Refining a minibinder against an archaeal adenylate cyclase

Our target is a class IV adenylate cyclase from a Thermoprotei archaeon, or possibly one domain of that protein. The site we are looking at consists mostly of strands and loops, with a little helix, and it mixes hydrophobic side chains with polar and charged ones.

Here is the target sequence: MLEVEVKVPITAEEREVLKAKLKELKADFLGKAIEVDVFLSHPCYDLGDKGHTLKLRVRNGEGKIILKERVERQDVKANIELETEVTSPRLFLEILKKLGFKETLTVKKLRETYLLSDVYIHFDEVDGLGLFVEVELLNHKVEKRAIERALATLGLEGKMLITAGYADLLSRGGVT

And here is our starting design, a helical minibinder of 63 residues: MSEFDRLTEAQKRRFLLAFVEEAFGKPDPALADEMLDAGVDLDQVLRNFKKRDPDVDIEDFAR

Predicted complex (target, then binder):
């Protein structure tokens, strides 16, 4: 499945302005979740060398194992995702570790999600990084230009777009 | 109508402590507090908890 998204770092004040705008536009509020992503590596298979990431996600108790395969796209983050539900994140992680996988990094974020027409708008508070807004295509059938239209609608036109994942940002010590 | 509407904040926190320990294999009171303060969907959390432990019952936290 193709995932296409961009991130914009924001201040707390900007977040409140954007939320008020989404309310004015009657965007659908889809809920709040805490997402805990445990990233994994294996000494016998260099995922990073292939532009791949493997993570175990727990979101409000739902466990998923996720393999992201990077796709080169200008101006947006694009990945092919293979994902499936795991009933017990704890046991699944234990099984992987017994097979030689290592935990490399944990990313914890509070995510608040809205649906605006054909894009998701995520407000993220990311431990160790701060506040972001993420614009993500609803699905692979949505035109890439929908991101540009959403950014314009939100008054984010011309902002610096971040295509790196939060794990990469944490590894580099921030957004700059 | 949520089943959690009859629980106090302290009782919800105890539920989230149990959930976090079950999901991650160790206590994490800070994560439980963050989930409570954020207003995450506790009914969804309960449904997911029951997938792993069908005997979990919010009445155990309602004392």

Every structure and every shift in binding we discuss is computed, not measured. Each candidate is built on the best design so far, which we call the parent sequence, and is compared with it.

We begin with L31D, in the binder's second helix, and it is a predicted loss for binding. Neither the starting design nor this candidate settles into a reliable position on the target, so we have no contacts to interpret. Trading a hydrophobic leucine for a charged aspartate could cost packing, but that is only a guess. We keep the leucine.

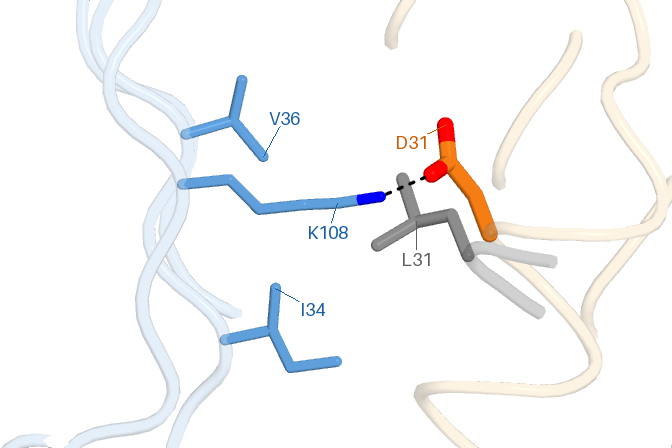
Binder change L31D near target I34, V36 and K108, with the old side chain in gray, the new one in orange and target residues in blue. These views use one predicted model apiece and draw its polar contacts as dashes; the description keeps to bonds found in a majority of the models.

Next, K26E in a loop and E34L in the second helix together render the binder less potent at binding the target, according to the prediction. One reverses a positive charge, and the other replaces an acid with a hydrocarbon. The placement remains uncertain, we cannot separate the two effects, and both are dropped.

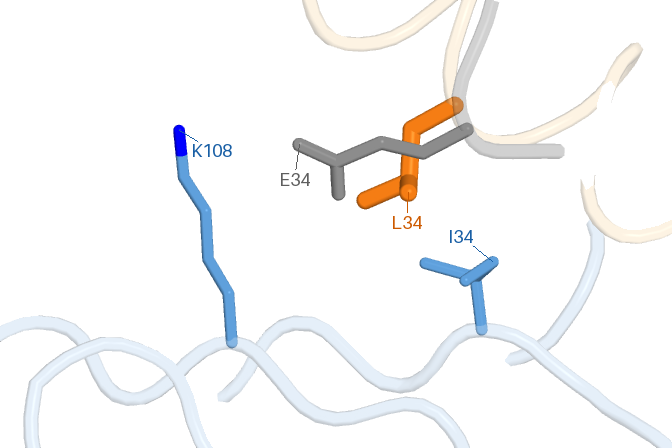
Binder change E34L near target I34 and K108.

Now take E22D with F24A, both in the first helix. It would seem that they leave predicted affinity lower. The first shortens an acidic side chain, while the second removes an aromatic ring. With no dependable interface on either side of the comparison, we cannot blame one in particular. The parent sequence stands.

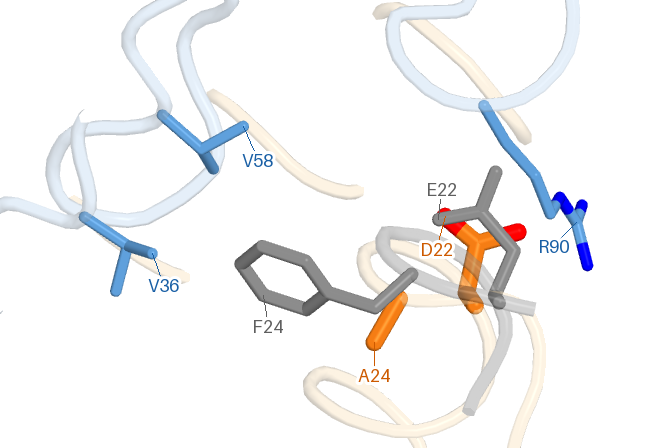
Binder changes F24A and E22D near target V36, V58 and R90.

Following A23V in the first helix and E34D in the second, computed affinity decreases relative to the parent sequence. Valine adds branched bulk, and aspartate keeps the negative charge on a shorter arm. Both are less comfortable in helices than the residues they replace, which might matter, but there is still no trustworthy pose to consult. Neither is kept.

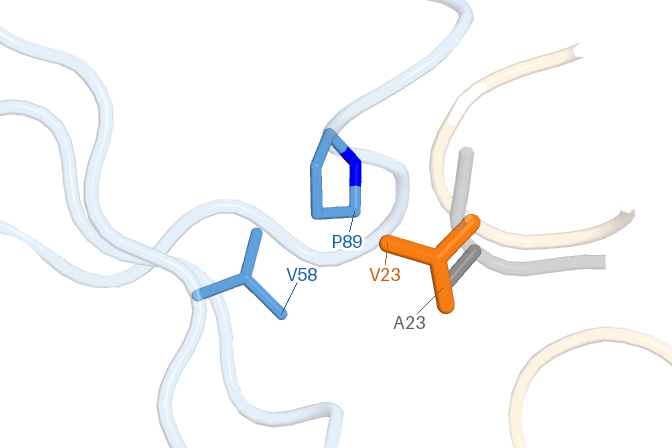
Binder change A23V near target V58 and P89.

The short version for A23V paired with R52E, in the third helix: likely no change in predicted binding. Even with a charge reversed, the binder finds no definite placement. A tie between two such uncertain models says little about either position, and we stay with the starting design.

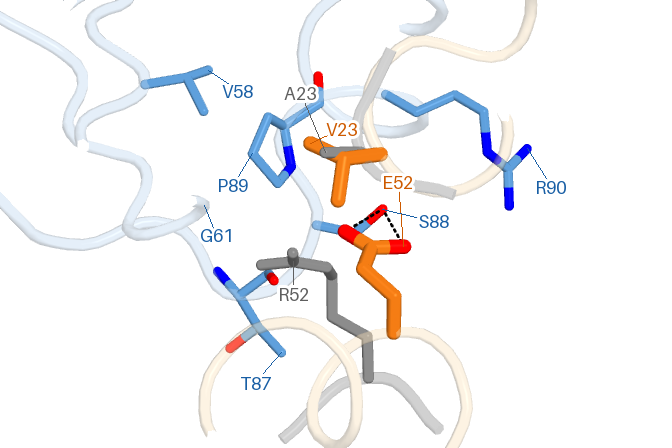
Binder changes R52E and A23V near target V58, G61, T87, S88, P89 and R90.

E34R, on its own in the second helix, is a large predicted gain for binding. Where the glutamate gave no reliable pose, we now have one. Binder R34 packs against target I34, hydrogen bonds to the backbone of target E125 and forms a salt bridge with target D127. Arginine suits such a patch: its long stem can lie against a hydrophobic neighbor while its positive tip donates hydrogen bonds. The glutamate would presumably have been repelled by D127. This candidate becomes the parent sequence.

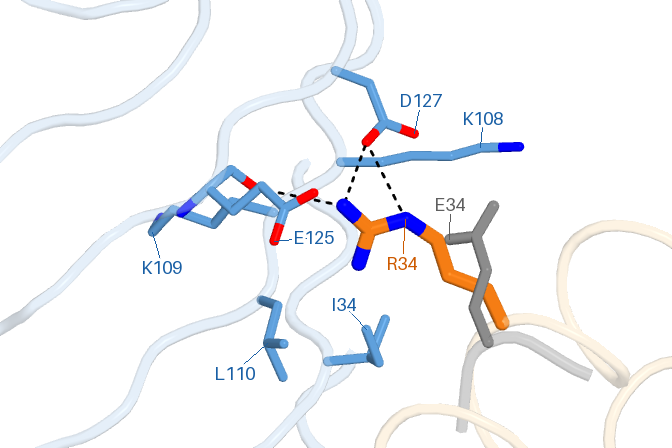
Binder change E34R near target I34, K108, K109, L110, E125 and D127.

R34H, together with N48S in the third helix, renders the binder much less potent in the model, and the pose is no longer reliable. Besides the arginine's contacts, the parent has binder N48 hydrogen bonding to the backbone of target N60 and resting against G61 and E62. Histidine is shorter than arginine and mostly neutral, and serine is shorter than asparagine. Either could fall short of its partners, so the cause is unresolved. We discard both.

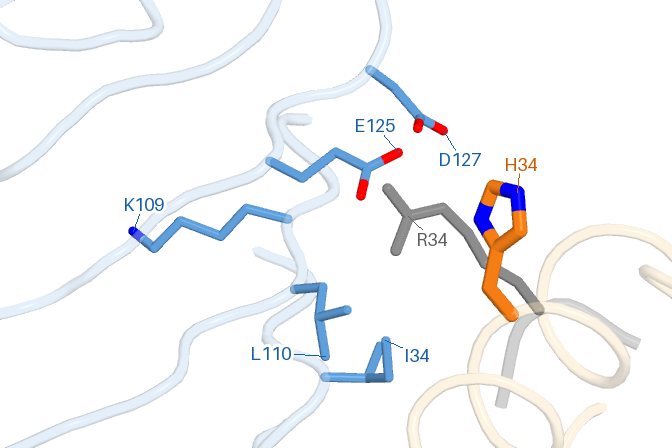
Binder change R34H near target I34, K109, L110, E125 and D127.

Here is F24A by itself, and it would seem to leave predicted affinity far lower. In the parent, this first-helix phenylalanine lies against target V36 and V58. With alanine, the binder as a whole loses its clear placement. A methyl group cannot cover two valines as a ring does, which suggests that this hydrophobic contact is an anchor. F24 stays.

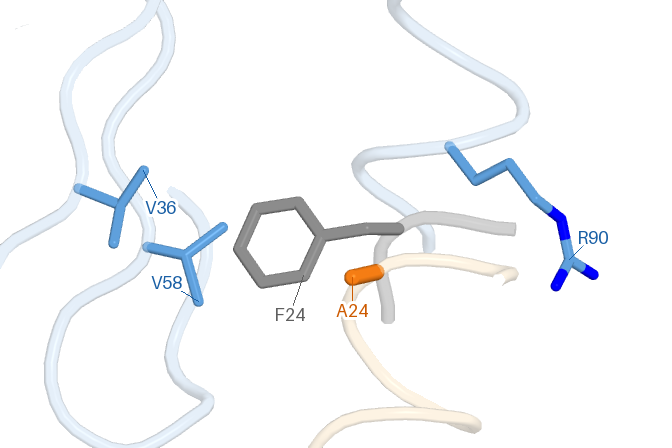
Binder change F24A near target V36, V58 and R90.

After M35R, in the second helix, modelled affinity decreases sharply, and the pose becomes uncertain. Binder M35 had been packed against target I34. Methionine is flexible and nonpolar, a good match for isoleucine, whereas arginine probably brings a charge into a spot with nothing to balance it. Notice that the same residue can help at one position and hurt at the very next. We retain M35.

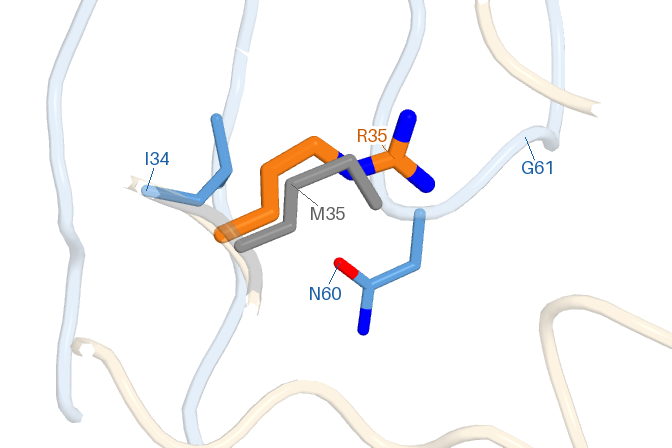
Binder change M35R, with the variant laid onto the earlier design's pose, near target I34, N60 and G61.

For F24Y, the short version is that binding is predicted to be worse. The tyrosine still contacts target V36 and V58, but a backbone-to-backbone hydrogen bond between binder A23 and target R90 disappears. Perhaps the added hydroxyl fits poorly here and nudges the end of the helix. Taken with the alanine result, this points to a preference for a wholly nonpolar ring, and we keep phenylalanine.

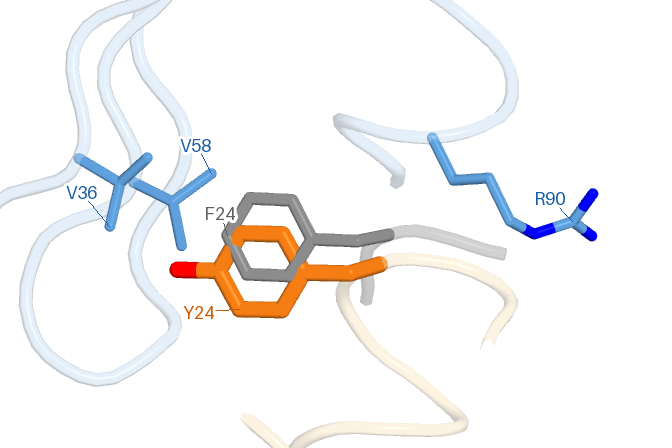
Binder change F24Y near target V36, V58 and R90.

R34Y is a computed loss for binding. The tyrosine packs against target I34 and K109 and hydrogen bonds to the backbones of L110 and E125, so it is well engaged. But the salt bridge to D127 is gone, and farther away binder R52 loses its hydrogen bond to the backbone of target T87. The new neutral contacts apparently do not make up for those losses. Arginine remains.

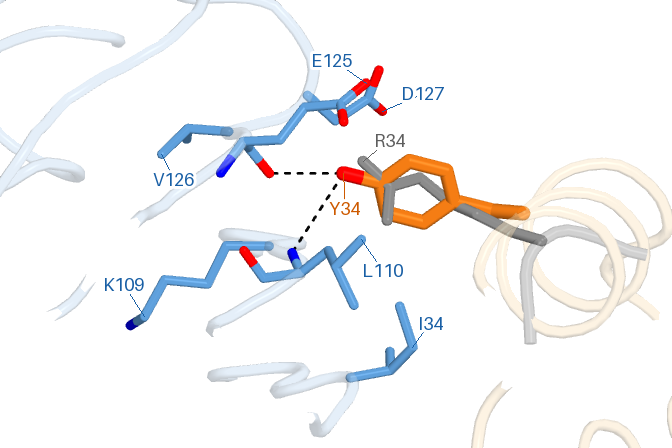
Binder change R34Y near target I34, K109, L110, E125, V126 and D127.

V40I, in the loop after the second helix, and Q44E, in the third helix, render the binder more potent in the prediction. Binder V40 touched target A33, I34 and N60; the larger isoleucine keeps A33 and N60 and trades I34 for K32. Binder E44 preserves the glutamine's hydrogen bond to N60 and also packs against that residue. A snugger fit around N60 is a plausible explanation, though neither change can be credited alone. Both enter the parent sequence.

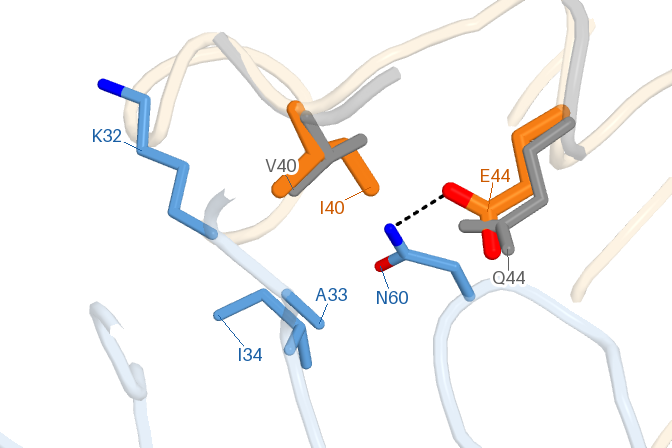
Binder changes V40I and Q44E near target K32, A33, I34 and N60.

It would seem that R34I leaves expected affinity much lower. The arginine packed against target I34 and D127 and made its hydrogen bond and salt bridge, while isoleucine only grazes I34. The neighbors shift as well: binder A38 loses target I34, and binder I40 picks it up but leaves N60. We can infer that a short hydrophobic side chain lacks both the reach and the polar tip this patch favors. We hold on to R34.

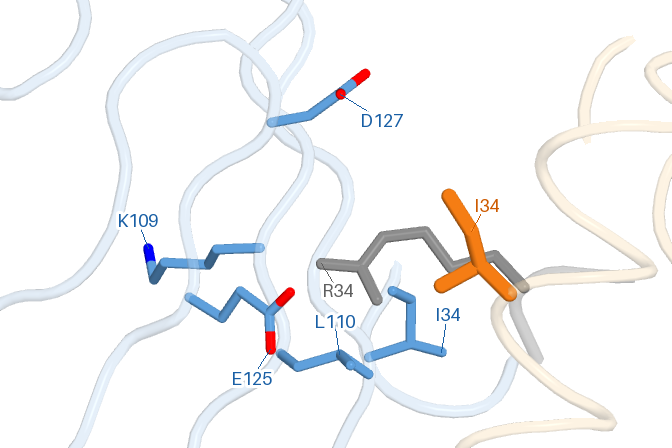
Binder change R34I near target I34, K109, L110, E125 and D127.

Following E22D in the first helix and R52S in the third, predicted affinity increases. Binder E22 had only brushed target R90, and D22 now hydrogen bonds to it through the binder's backbone. Binder R52 had hydrogen bonded to the backbones of target G61 and T87 and packed against T87, S88 and P89. Serine touches just S88, while binder K51 gains packing against T87. With so much given up, the contacts do not fully explain the gain; a smaller side chain may let the binder sit more comfortably. We carry both changes forward without knowing the share of each.

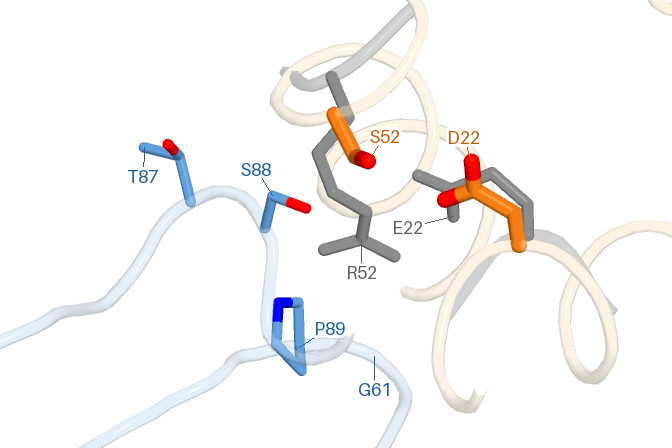
Binder changes R52S and E22D near target G61, T87, S88 and P89.

The short version for F19Y with A23I, both in the first helix: likely much worse binding in the model. Binder Y19 keeps the packing against target G61 and adds a hydrogen bond to its backbone. Binder I23 keeps the backbone bond to R90 and adds packing against V58 and P89. Elsewhere, though, three packing contacts vanish: binder R34 with target D127, K51 with T87, and S52 with S88. The extra bulk may pry the rest of the binder away. Neither change is adopted.

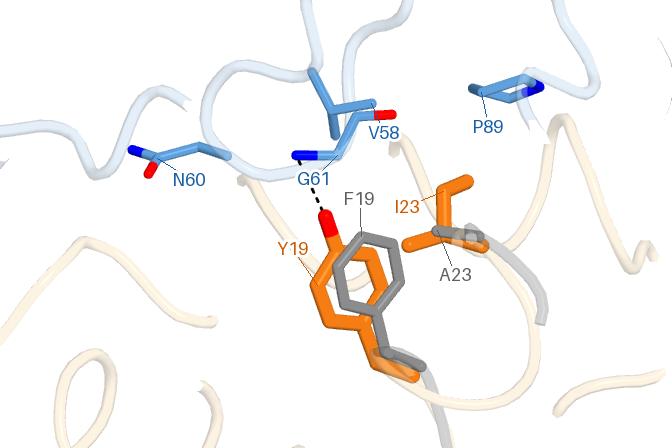
Binder changes A23I and F19Y near target V58, N60, G61 and P89.

A23I with F61Y, in the fourth helix, is a predicted loss for binding. Binder I23 retains the bond to target R90 and gains packing against P89, while binder position 61 makes no consistent target contact with either ring. The same three distant contacts disappear. That repetition casts suspicion on the isoleucine, although it is never tested alone. The parent sequence is unchanged.

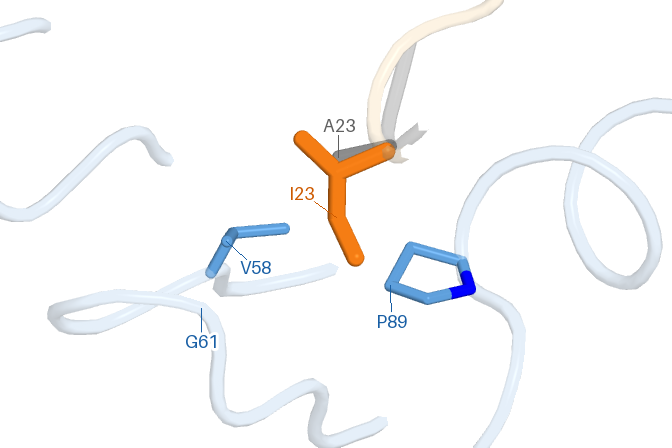
Binder change A23I near target V58, G61 and P89.

Our best design therefore carries E22D, E34R, V40I, Q44E and R52S. It has a confidently modelled interface and is predicted to bind far better than the starting design.

Here is its sequence: MSEFDRLTEAQKRRFLLAFVEDAFGKPDPALADRMLDAGIDLDEVLRNFKKSDPDVDIEDFAR

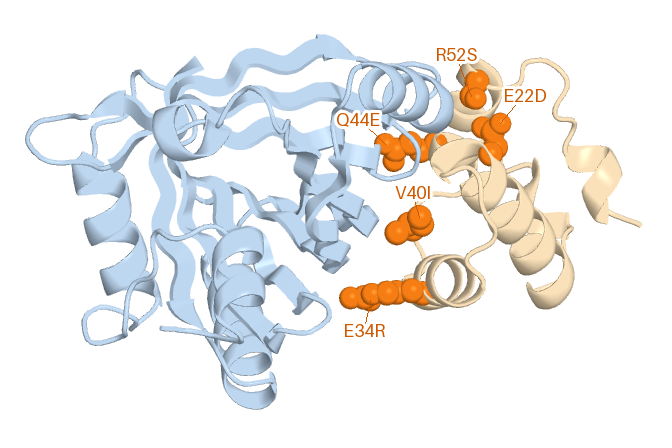
The final complex, with the target in pale blue, the binder in pale orange and side chains that differ from the start as orange spheres.

So what does this target want? Above all, the predictions favor arginine at binder position 34, long enough to pass target I34 and positively charged to meet D127 and the backbone of E125. They favor nonpolar packing from binder F24 against target V36 and V58, and from binder M35 against target I34. Binder L31 joins in at V36, and binder F19 rests on target G61.

Around target N60, the favored arrangement combines hydrophobic binder residues I40 and V45 with hydrogen bonds from E44 and N48. Binder D28 and K51 add salt bridges to target K108 and E85, though neither is varied here. Near the target stretch from T87 to R90, the modelled preference is for compact binder residues, D22, A23 and S52, with the caution that this evidence comes from paired changes.

The predictions argue against losing the positive charge at binder position 34, removing the ring or adding a hydroxyl at 24, putting arginine at 35 and, more tentatively, adding bulk at 23. A new local contact is favored only when the interface as a whole can accommodate it.